The target is a STAS/SEC14 domain-containing protein from Flammeovirgaceae.

Target sequence: MEETFFKIEFIEELNLSHLTFQRKCTSDHFRLAYGQLVELFHSKGHNNHITDTSTMGVIGVVDQQWVKANVVPNMRKFADKTKKLNIALILGNDIFATFAAKNIARNFLDKQNIDIHYFAGEAEAFDWFKEERTLAA

Starting minibinder sequence: NDLEGLHTPEMRAEYERLLAQFIAFTARHLRAAGINDPSPKDEAQVREHIEGFKPFLREELIAKARQ

The predicted pose of the binder on its target:
Amino acid sequence: MEETFFKIEFIEELNLSHLTFQRKCTSDHFRLAYGQLVELFHSKGHNNHITDTSTMGVIGVVDQQWVKANVVPNMRKFADKTKKLNIALILGNDIFATFAAKNIARNFLDKQNIDIHYFAGEAEAFDWFKEERTLAA
Amino acid sequence: NDLEGLHTPEMRAEYERLLAQFIAFTARHLRAAGINDPSPKDEAQVREHIEGFKPFLREELIAKARQ
Repeated sequence: MEETFFKIEFIEELNLSHLTFQRKCTSDHFRLAYGQLVELFHSKGHNNHITDTSTMGVIGVVDQQWVKANVVPNMRKFADKTKKLNIALILGNDIFATFAAKNIARNFLDKQNIDIHYFAGEAEAFDWFKEERTLAA
Repeated sequence: NDLEGLHTPEMRAEYERLLAQFIAFTARHLRAAGINDPSPKDEAQVREHIEGFKPFLREELIAKARQ
């Protein structure tokens, strides 16, 4: 589609999925994006993920509950179980959107070997993953 | 105390303003999602969501004041 709402990339060298939103999403587009992300985890079984939330708009309580119920369990389930699931969240300047992202993220931290970090930009998040792979050796 | 650490009338007014905006946003989102007659469970989830926003907002305003 010439005008897309999100993009998902897999970066082999970092064993990393990268989700970006190209514009504000409806509930349907938001759920489609995360559904495709879960499919990618199922296909790759990887352990590193970045979501850029700075441009997706503010997700409301109904969509947050959907993510908690349908995305969080499946990401951990399909990710590499022998490794920590490392998630970077890129935050924008919208305080309501920041609250939503952190509110969802807290449900990950209560479960199963997951590490979540927040960043103001993608460069910092990618540097974090590159440093983690170097030091883990 | 929901207002702890908000030392000035200006900080307290900003807290009340943003909280009111968040409550209004949450209501608009529910209507857009087709939830016009929320169940007791939905109402409890919304209340918990708003109560969770209060301490987050307080901390954000305190942090901003220290800049």

All structures and binding outcomes described here were computed by a model, and none was measured.

Step 1 applied His29→Arg + Phe53→Tyr to the starting binder, the first parent, and was strongly disfavored by the calculation. His29, on the binder's first helix, had rested against target Gly60 and Val62, and Phe53, on the second, against target Phe96 and Phe99. The variant could not be placed reliably. Adding a charge or a hydroxyl beside these nonpolar residues may have been costly.

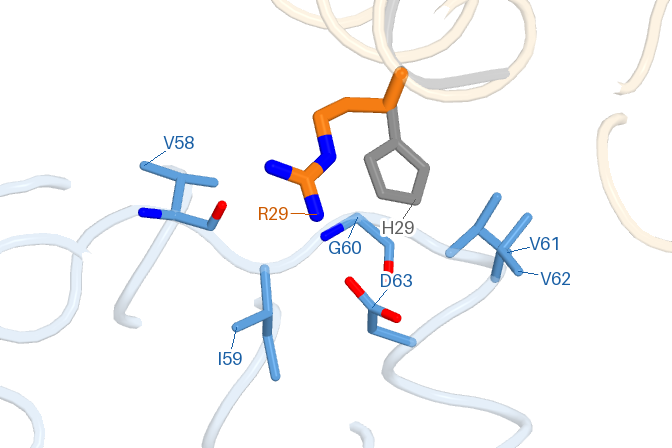
His29→Arg overlaid on the parent's pose, with the old side chain gray, the new one orange and target residues Val58 through Asp63 blue. Each close-up shows one of several predicted models, with close polar atoms joined by dashes; a bond that most other predictions lack is treated as absent in the text.

Step 2, Ala33→Phe + Phe56→Leu, scored far below the parent. Binder Ala33 had touched target Val62, while Phe56 had covered target Ile95, Thr98 and Phe99. With no dependable model of the new complex, the effect of adding one ring could not be separated from that of removing the other.

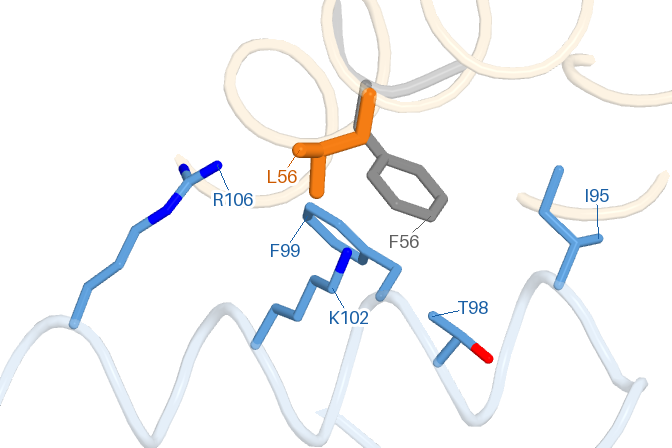
Phe56→Leu overlaid on the parent's pose, near target Ile95, Thr98 and Phe99.

In step 3, Phe25→Met + Phe56→Glu was predicted to destabilize the complex greatly. Binder Phe25 had lain against target Val58, Gly60 and Phe96, and the variant's contacts were uncertain. A carboxylate at position 56 would be a poor partner for target Ile95 and Phe99, although this pair did not isolate that effect.

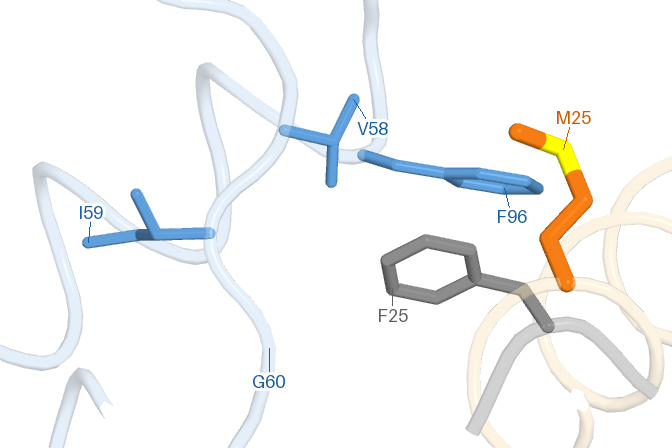
Phe25→Met overlaid on the parent's pose, near target Val58, Gly60 and Phe96.

Step 4 introduced Phe25→Ile + Glu60→Tyr, which scored above the parent and became the new parent. Binder Ile25 kept the contact with target Phe96 but gave up Val58 and Gly60, while binder His29 gained a contact with target Val58. Tyr60 met target Ile95, as the glutamate had. An aromatic ring plausibly suited that hydrocarbon neighbor better than an acid did, but the gain could be assigned only to the pair.

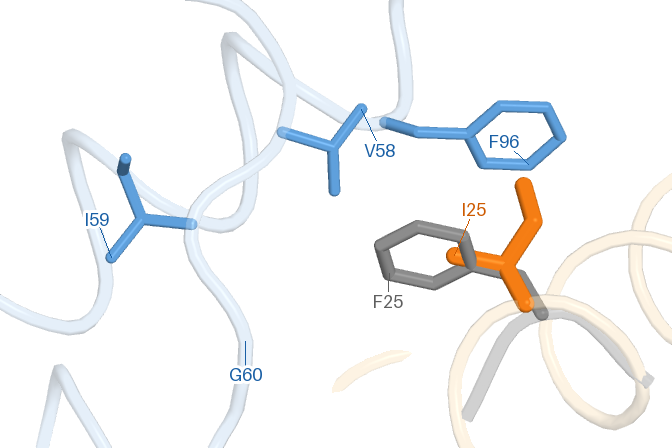
Phe25→Ile beside target Val58, Ile59, Gly60 and Phe96.

Gln21→Val + Leu57→Ala, in step 5, was disfavored by the calculation. Binder position 21 still met target Phe96, position 57 still only grazed target Ile95, and binder Leu18 gained a contact with that isoleucine. These contacts did not explain the decline.

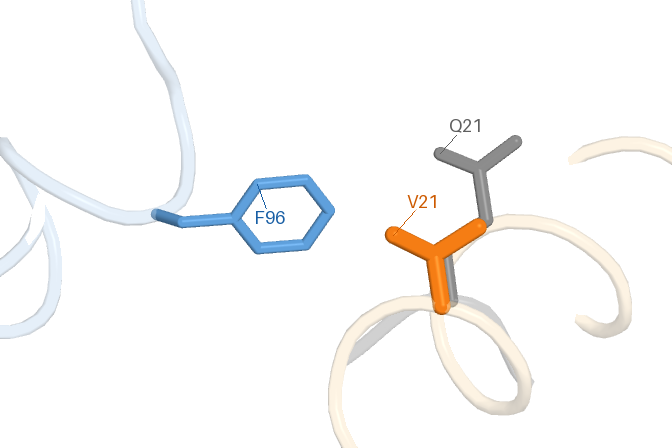
Gln21→Val beside target Phe96.

Step 6, Phe22→Leu + Ala33→Asp, was expected to give a much weaker binder. Phe22 had engaged target Phe96 and Phe99, and Ala33 had sat against target Val62. No trustworthy arrangement emerged for the variant. Either losing the ring or placing a charge beside the valine could have been responsible.

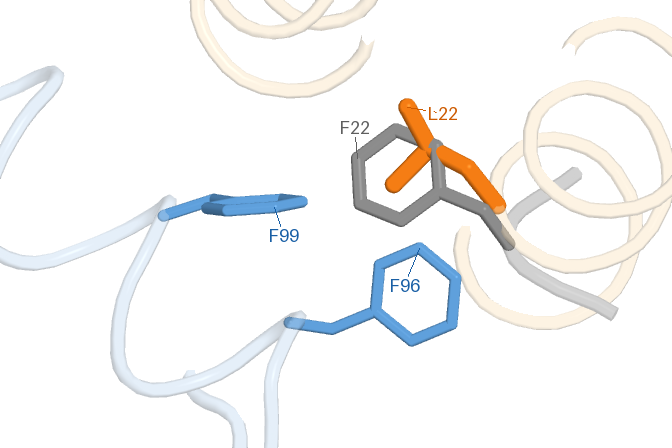
Phe22→Leu beside target Phe96 and Phe99.

Step 7 made the single mutation His29→Met and scored below the parent. The histidine had contacted target Val58 and Gly60, whereas methionine kept only Gly60, and binder Ile25 picked up the Val58 contact. A flat ring capable of hydrogen bonding may have fitted this target loop better than a flexible thioether.

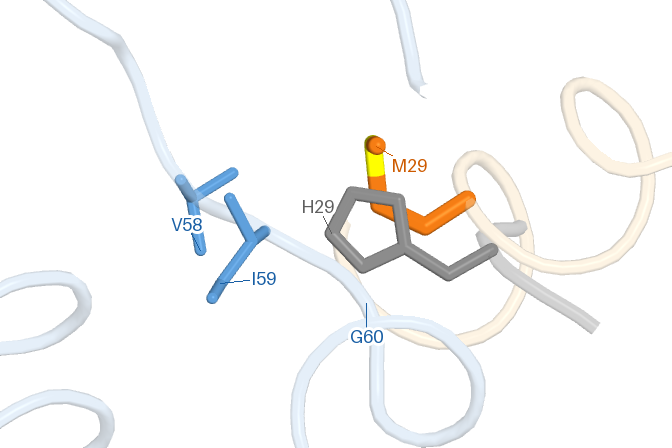
His29→Met beside target Val58, Ile59 and Gly60.

The calculation strongly disfavored Phe56→Arg in step 8. The ring had spanned target Ile95, Thr98 and Phe99, and with arginine there the binder had no well-defined position. Because this mutation came alone, it showed that position 56 mattered in its own right, probably because a flexible, charged chain could not cover that largely nonpolar surface.

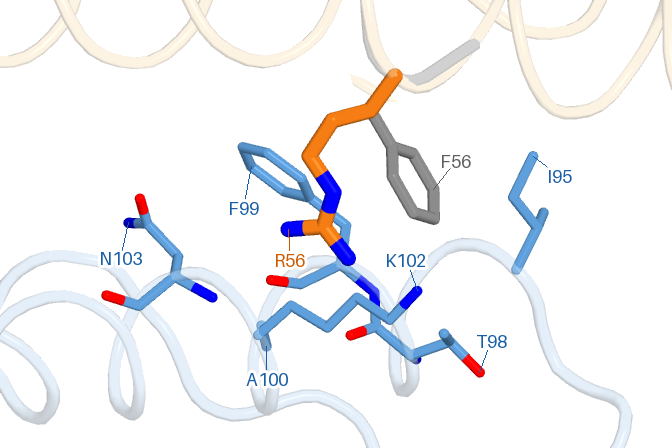
Phe56→Arg overlaid on the parent's pose, near target Ile95, Thr98, Phe99 and Lys102.

Step 9, Leu30→Val, scored about level with the parent and was not carried forward. Leucine had brushed target Val61 and Val62, and valine brushed only Val61. Such marginal contact apparently left little to lose by shortening the side chain while keeping it hydrophobic.

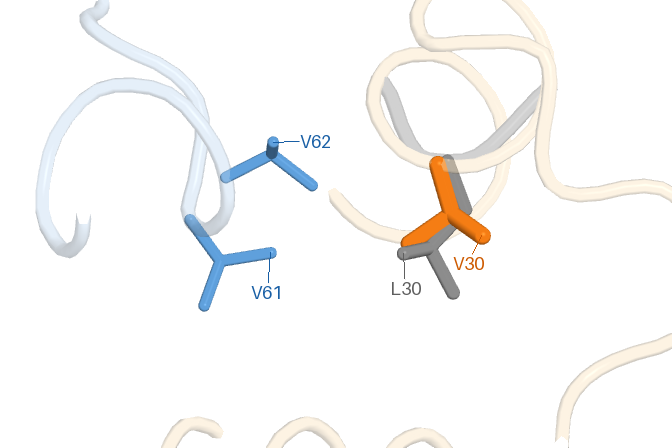
Leu30→Val beside target Val61 and Val62.

In step 10, Ala33→Tyr + Leu57→Met scored far below the parent. Binder Tyr33 kept the contact with target Val62, pressed against target Ser27 and Asp63, and hydrogen-bonded to both and to target Arg31. Met57 remained at the fringe of target Ile95, which binder Leu18 now contacted. The added contacts did not account for the result. Hydrogen bonds need not bring a net gain, since polar groups must give up water to form them.

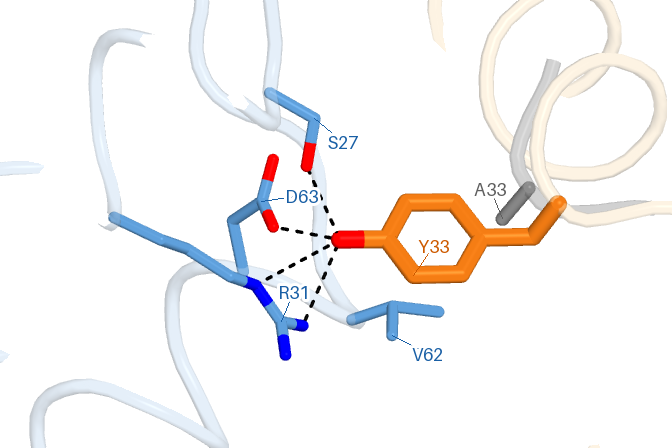
Ala33→Tyr beside target Ser27, Arg31, Val62 and Asp63.

Leu57→Asn, in step 11, was predicted to destabilize the complex severely. Leu57 had made only glancing contact with target Ile95, yet the variant could not be positioned with any certainty. Direct contact seemed too slight to explain this. The leucine may instead have supported the binder's own helices, a role for which polar asparagine, a poor helix former, is ill suited.

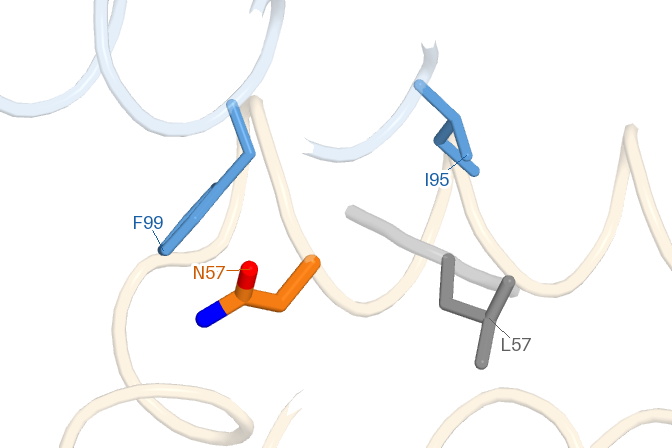
Leu57→Asn overlaid on the parent's pose, near target Ile95 and Phe99.

Step 12 combined Phe22→Leu + Tyr60→Leu and was heavily disfavored. It removed one ring from target Phe96 and Phe99 and another from target Ile95, leaving no reliable complex. Both variants containing Leu22 had now fared badly, which suggested a need for phenylalanine there, though each had carried a second mutation.

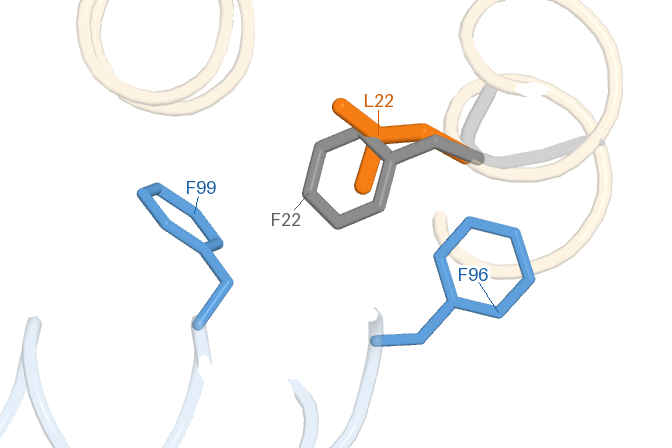
Phe22→Leu overlaid on the parent's pose, near target Phe96 and Phe99.

With Gln21→Glu + Phe56→Trp, the step 13 variant was expected to be a far weaker binder. Gln21 had leaned on target Phe96, and Phe56 on target Ile95, Thr98 and Phe99, but the new contacts could not be established. Tryptophan might have been too bulky, or glutamate unwelcome beside the target's ring. Keeping position 56 aromatic was not sufficient in this pairing.

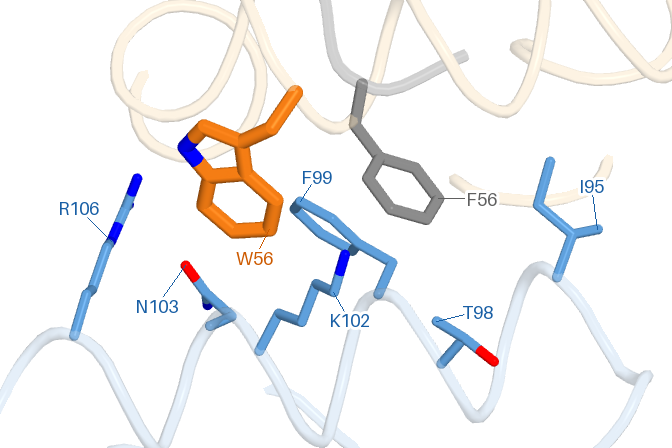
Phe56→Trp overlaid on the parent's pose, near target Ile95, Thr98, Phe99 and Lys102.

Step 14, Phe53→Glu, scored far below the parent. In that parent, Phe53 nestled among target Ile95, Phe96 and Phe99, while the variant lacked a credible binding geometry. Glutamate probably imposed two costs, removing a broad nonpolar surface and putting a charge where it would be poorly solvated.

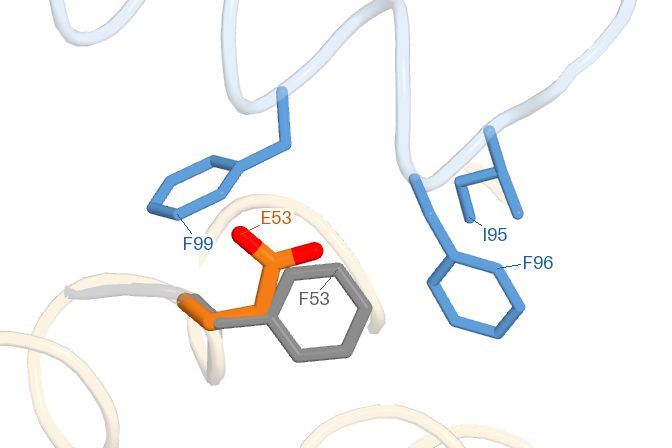
Phe53→Glu overlaid on the parent's pose, near target Ile95, Phe96 and Phe99.

Step 15 tried Phe53→Gln, which the calculation strongly disfavored. The same ring was removed from the same three target residues, and again the placement was uncertain. Glutamine resembles glutamate but is neutral, so charge alone could not explain both results. Loss of the hydrophobic ring was the likelier common cause.

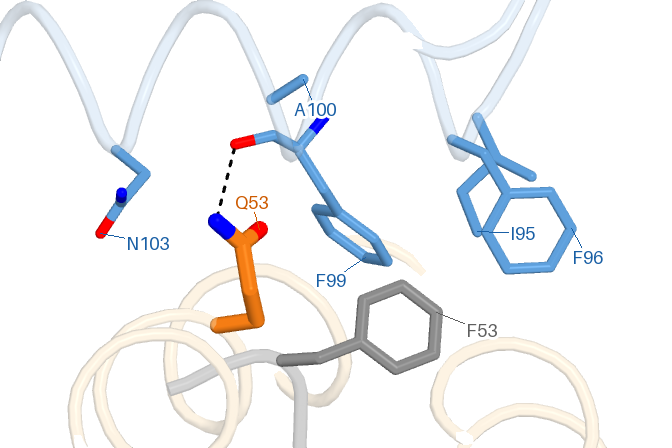
Phe53→Gln beside target Ile95, Phe96 and Phe99.

In step 16, His49→Leu was predicted to stabilize the complex, and this variant became the parent. Leucine contacted target Val61 and Phe99, just as histidine had, and binder Gln45 gained a contact with target Gln65. Since position 49 kept its partners, the benefit plausibly came from better-matched chemistry, with a hydrocarbon replacing a polar ring between two nonpolar side chains.

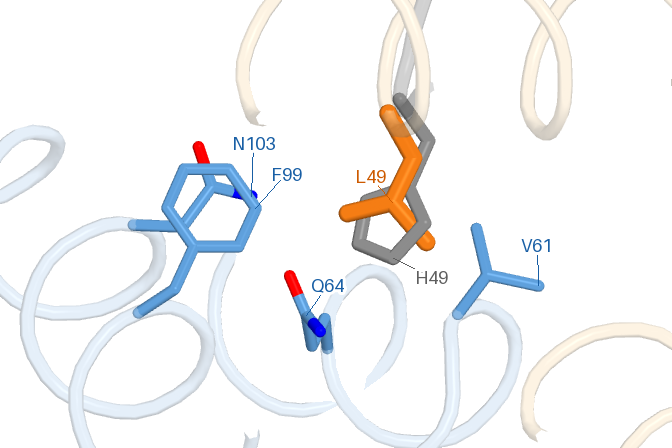
His49→Leu beside target Val61, Gln64, Phe99 and Asn103.

Ala33→Leu, in step 17, scored far below the new parent. Alanine had only skimmed target Val62 in that design, and leucine made fuller contact. Meanwhile, binder Gln45 left target Gln65 for Val61. That switch suggested that extra bulk at position 33 disturbed the fit elsewhere, consistent with the earlier pairs that had enlarged this residue.

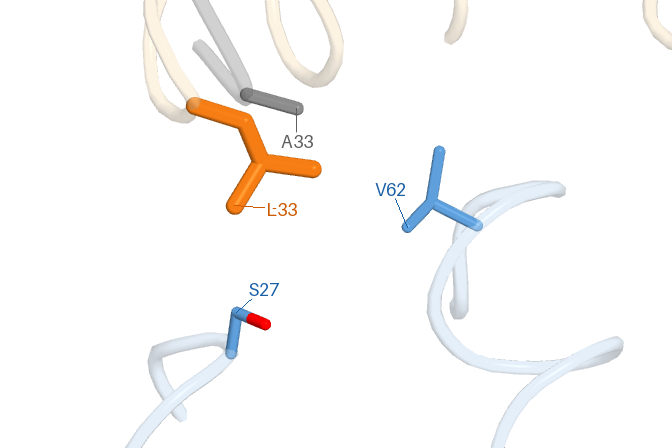
Ala33→Leu beside target Ser27 and Val62.

Step 18, Gly52→Asp, was expected to yield a weaker binder. Glycine had scarcely reached target Phe99, whereas aspartate lay against that ring and formed a salt bridge with target Arg106. The ion pair may not have repaid the cost of partly burying a carboxylate beside a phenylalanine.

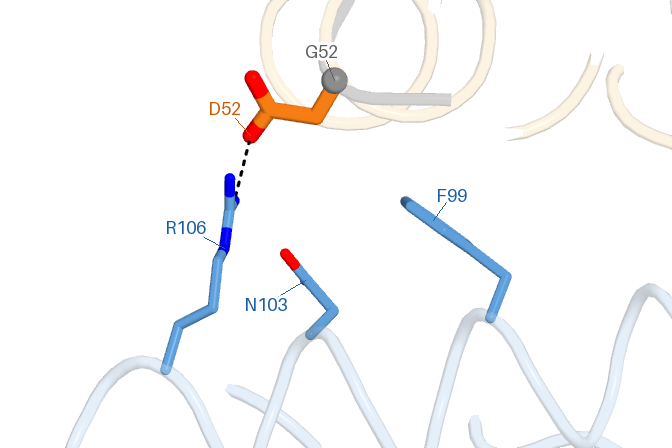
Gly52→Asp beside target Phe99, Asn103 and Arg106.

The best design overall came from step 16. It carried Phe25→Ile + His49→Leu + Glu60→Tyr, scored far above the starting binder and had a confidently predicted interface.

Final minibinder sequence: NDLEGLHTPEMRAEYERLLAQFIAITARHLRAAGINDPSPKDEAQVRELIEGFKPFLREYLIAKARQ

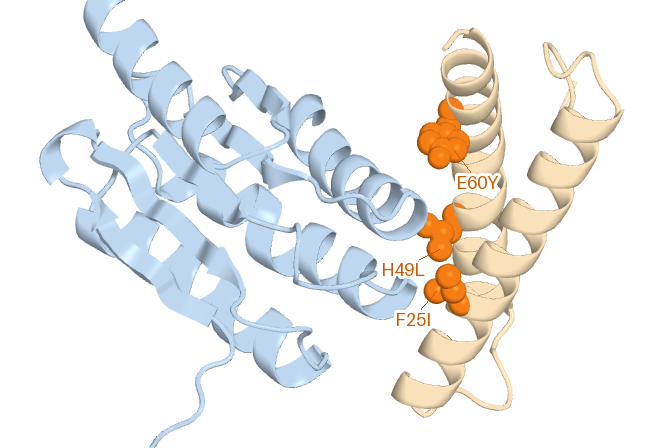
The whole final complex, with the target pale blue, the binder pale orange and side chains that differ from the start shown as orange spheres.

The predictions favored a binder that covered the target's helical patch of Ile95, Phe96 and Phe99 with hydrophobic side chains. Binder Phe22 and Phe53 each met both target phenylalanines, and binder Phe56 spanned target Ile95, Thr98 and Phe99. Single mutations supported keeping phenylalanine at 53 and 56, while the evidence at 22 came only from pairs. Around these rings, the calculation preferred leucine at binder position 49, bridging target Val61 and Phe99, and the combination of Ile25, against target Val58 and Phe96, with Tyr60, against target Ile95.

Polar side chains had particular places in the final model. Binder His29, favored over methionine, lay along target Val58 and Gly60 and hydrogen-bonded to the Val58 backbone, while binder Gln21 and Gln45 touched target Phe96 and Gln65, respectively. The predictions also favored a small alanine at binder position 33 and leucine at 57, despite their slight contact with the target, and tolerated valine at 30. They argued against charged or polar replacements for the central phenylalanines, bulk at 33, asparagine at 57 and aspartate at 52, even when a change brought a fuller contact or a new salt bridge.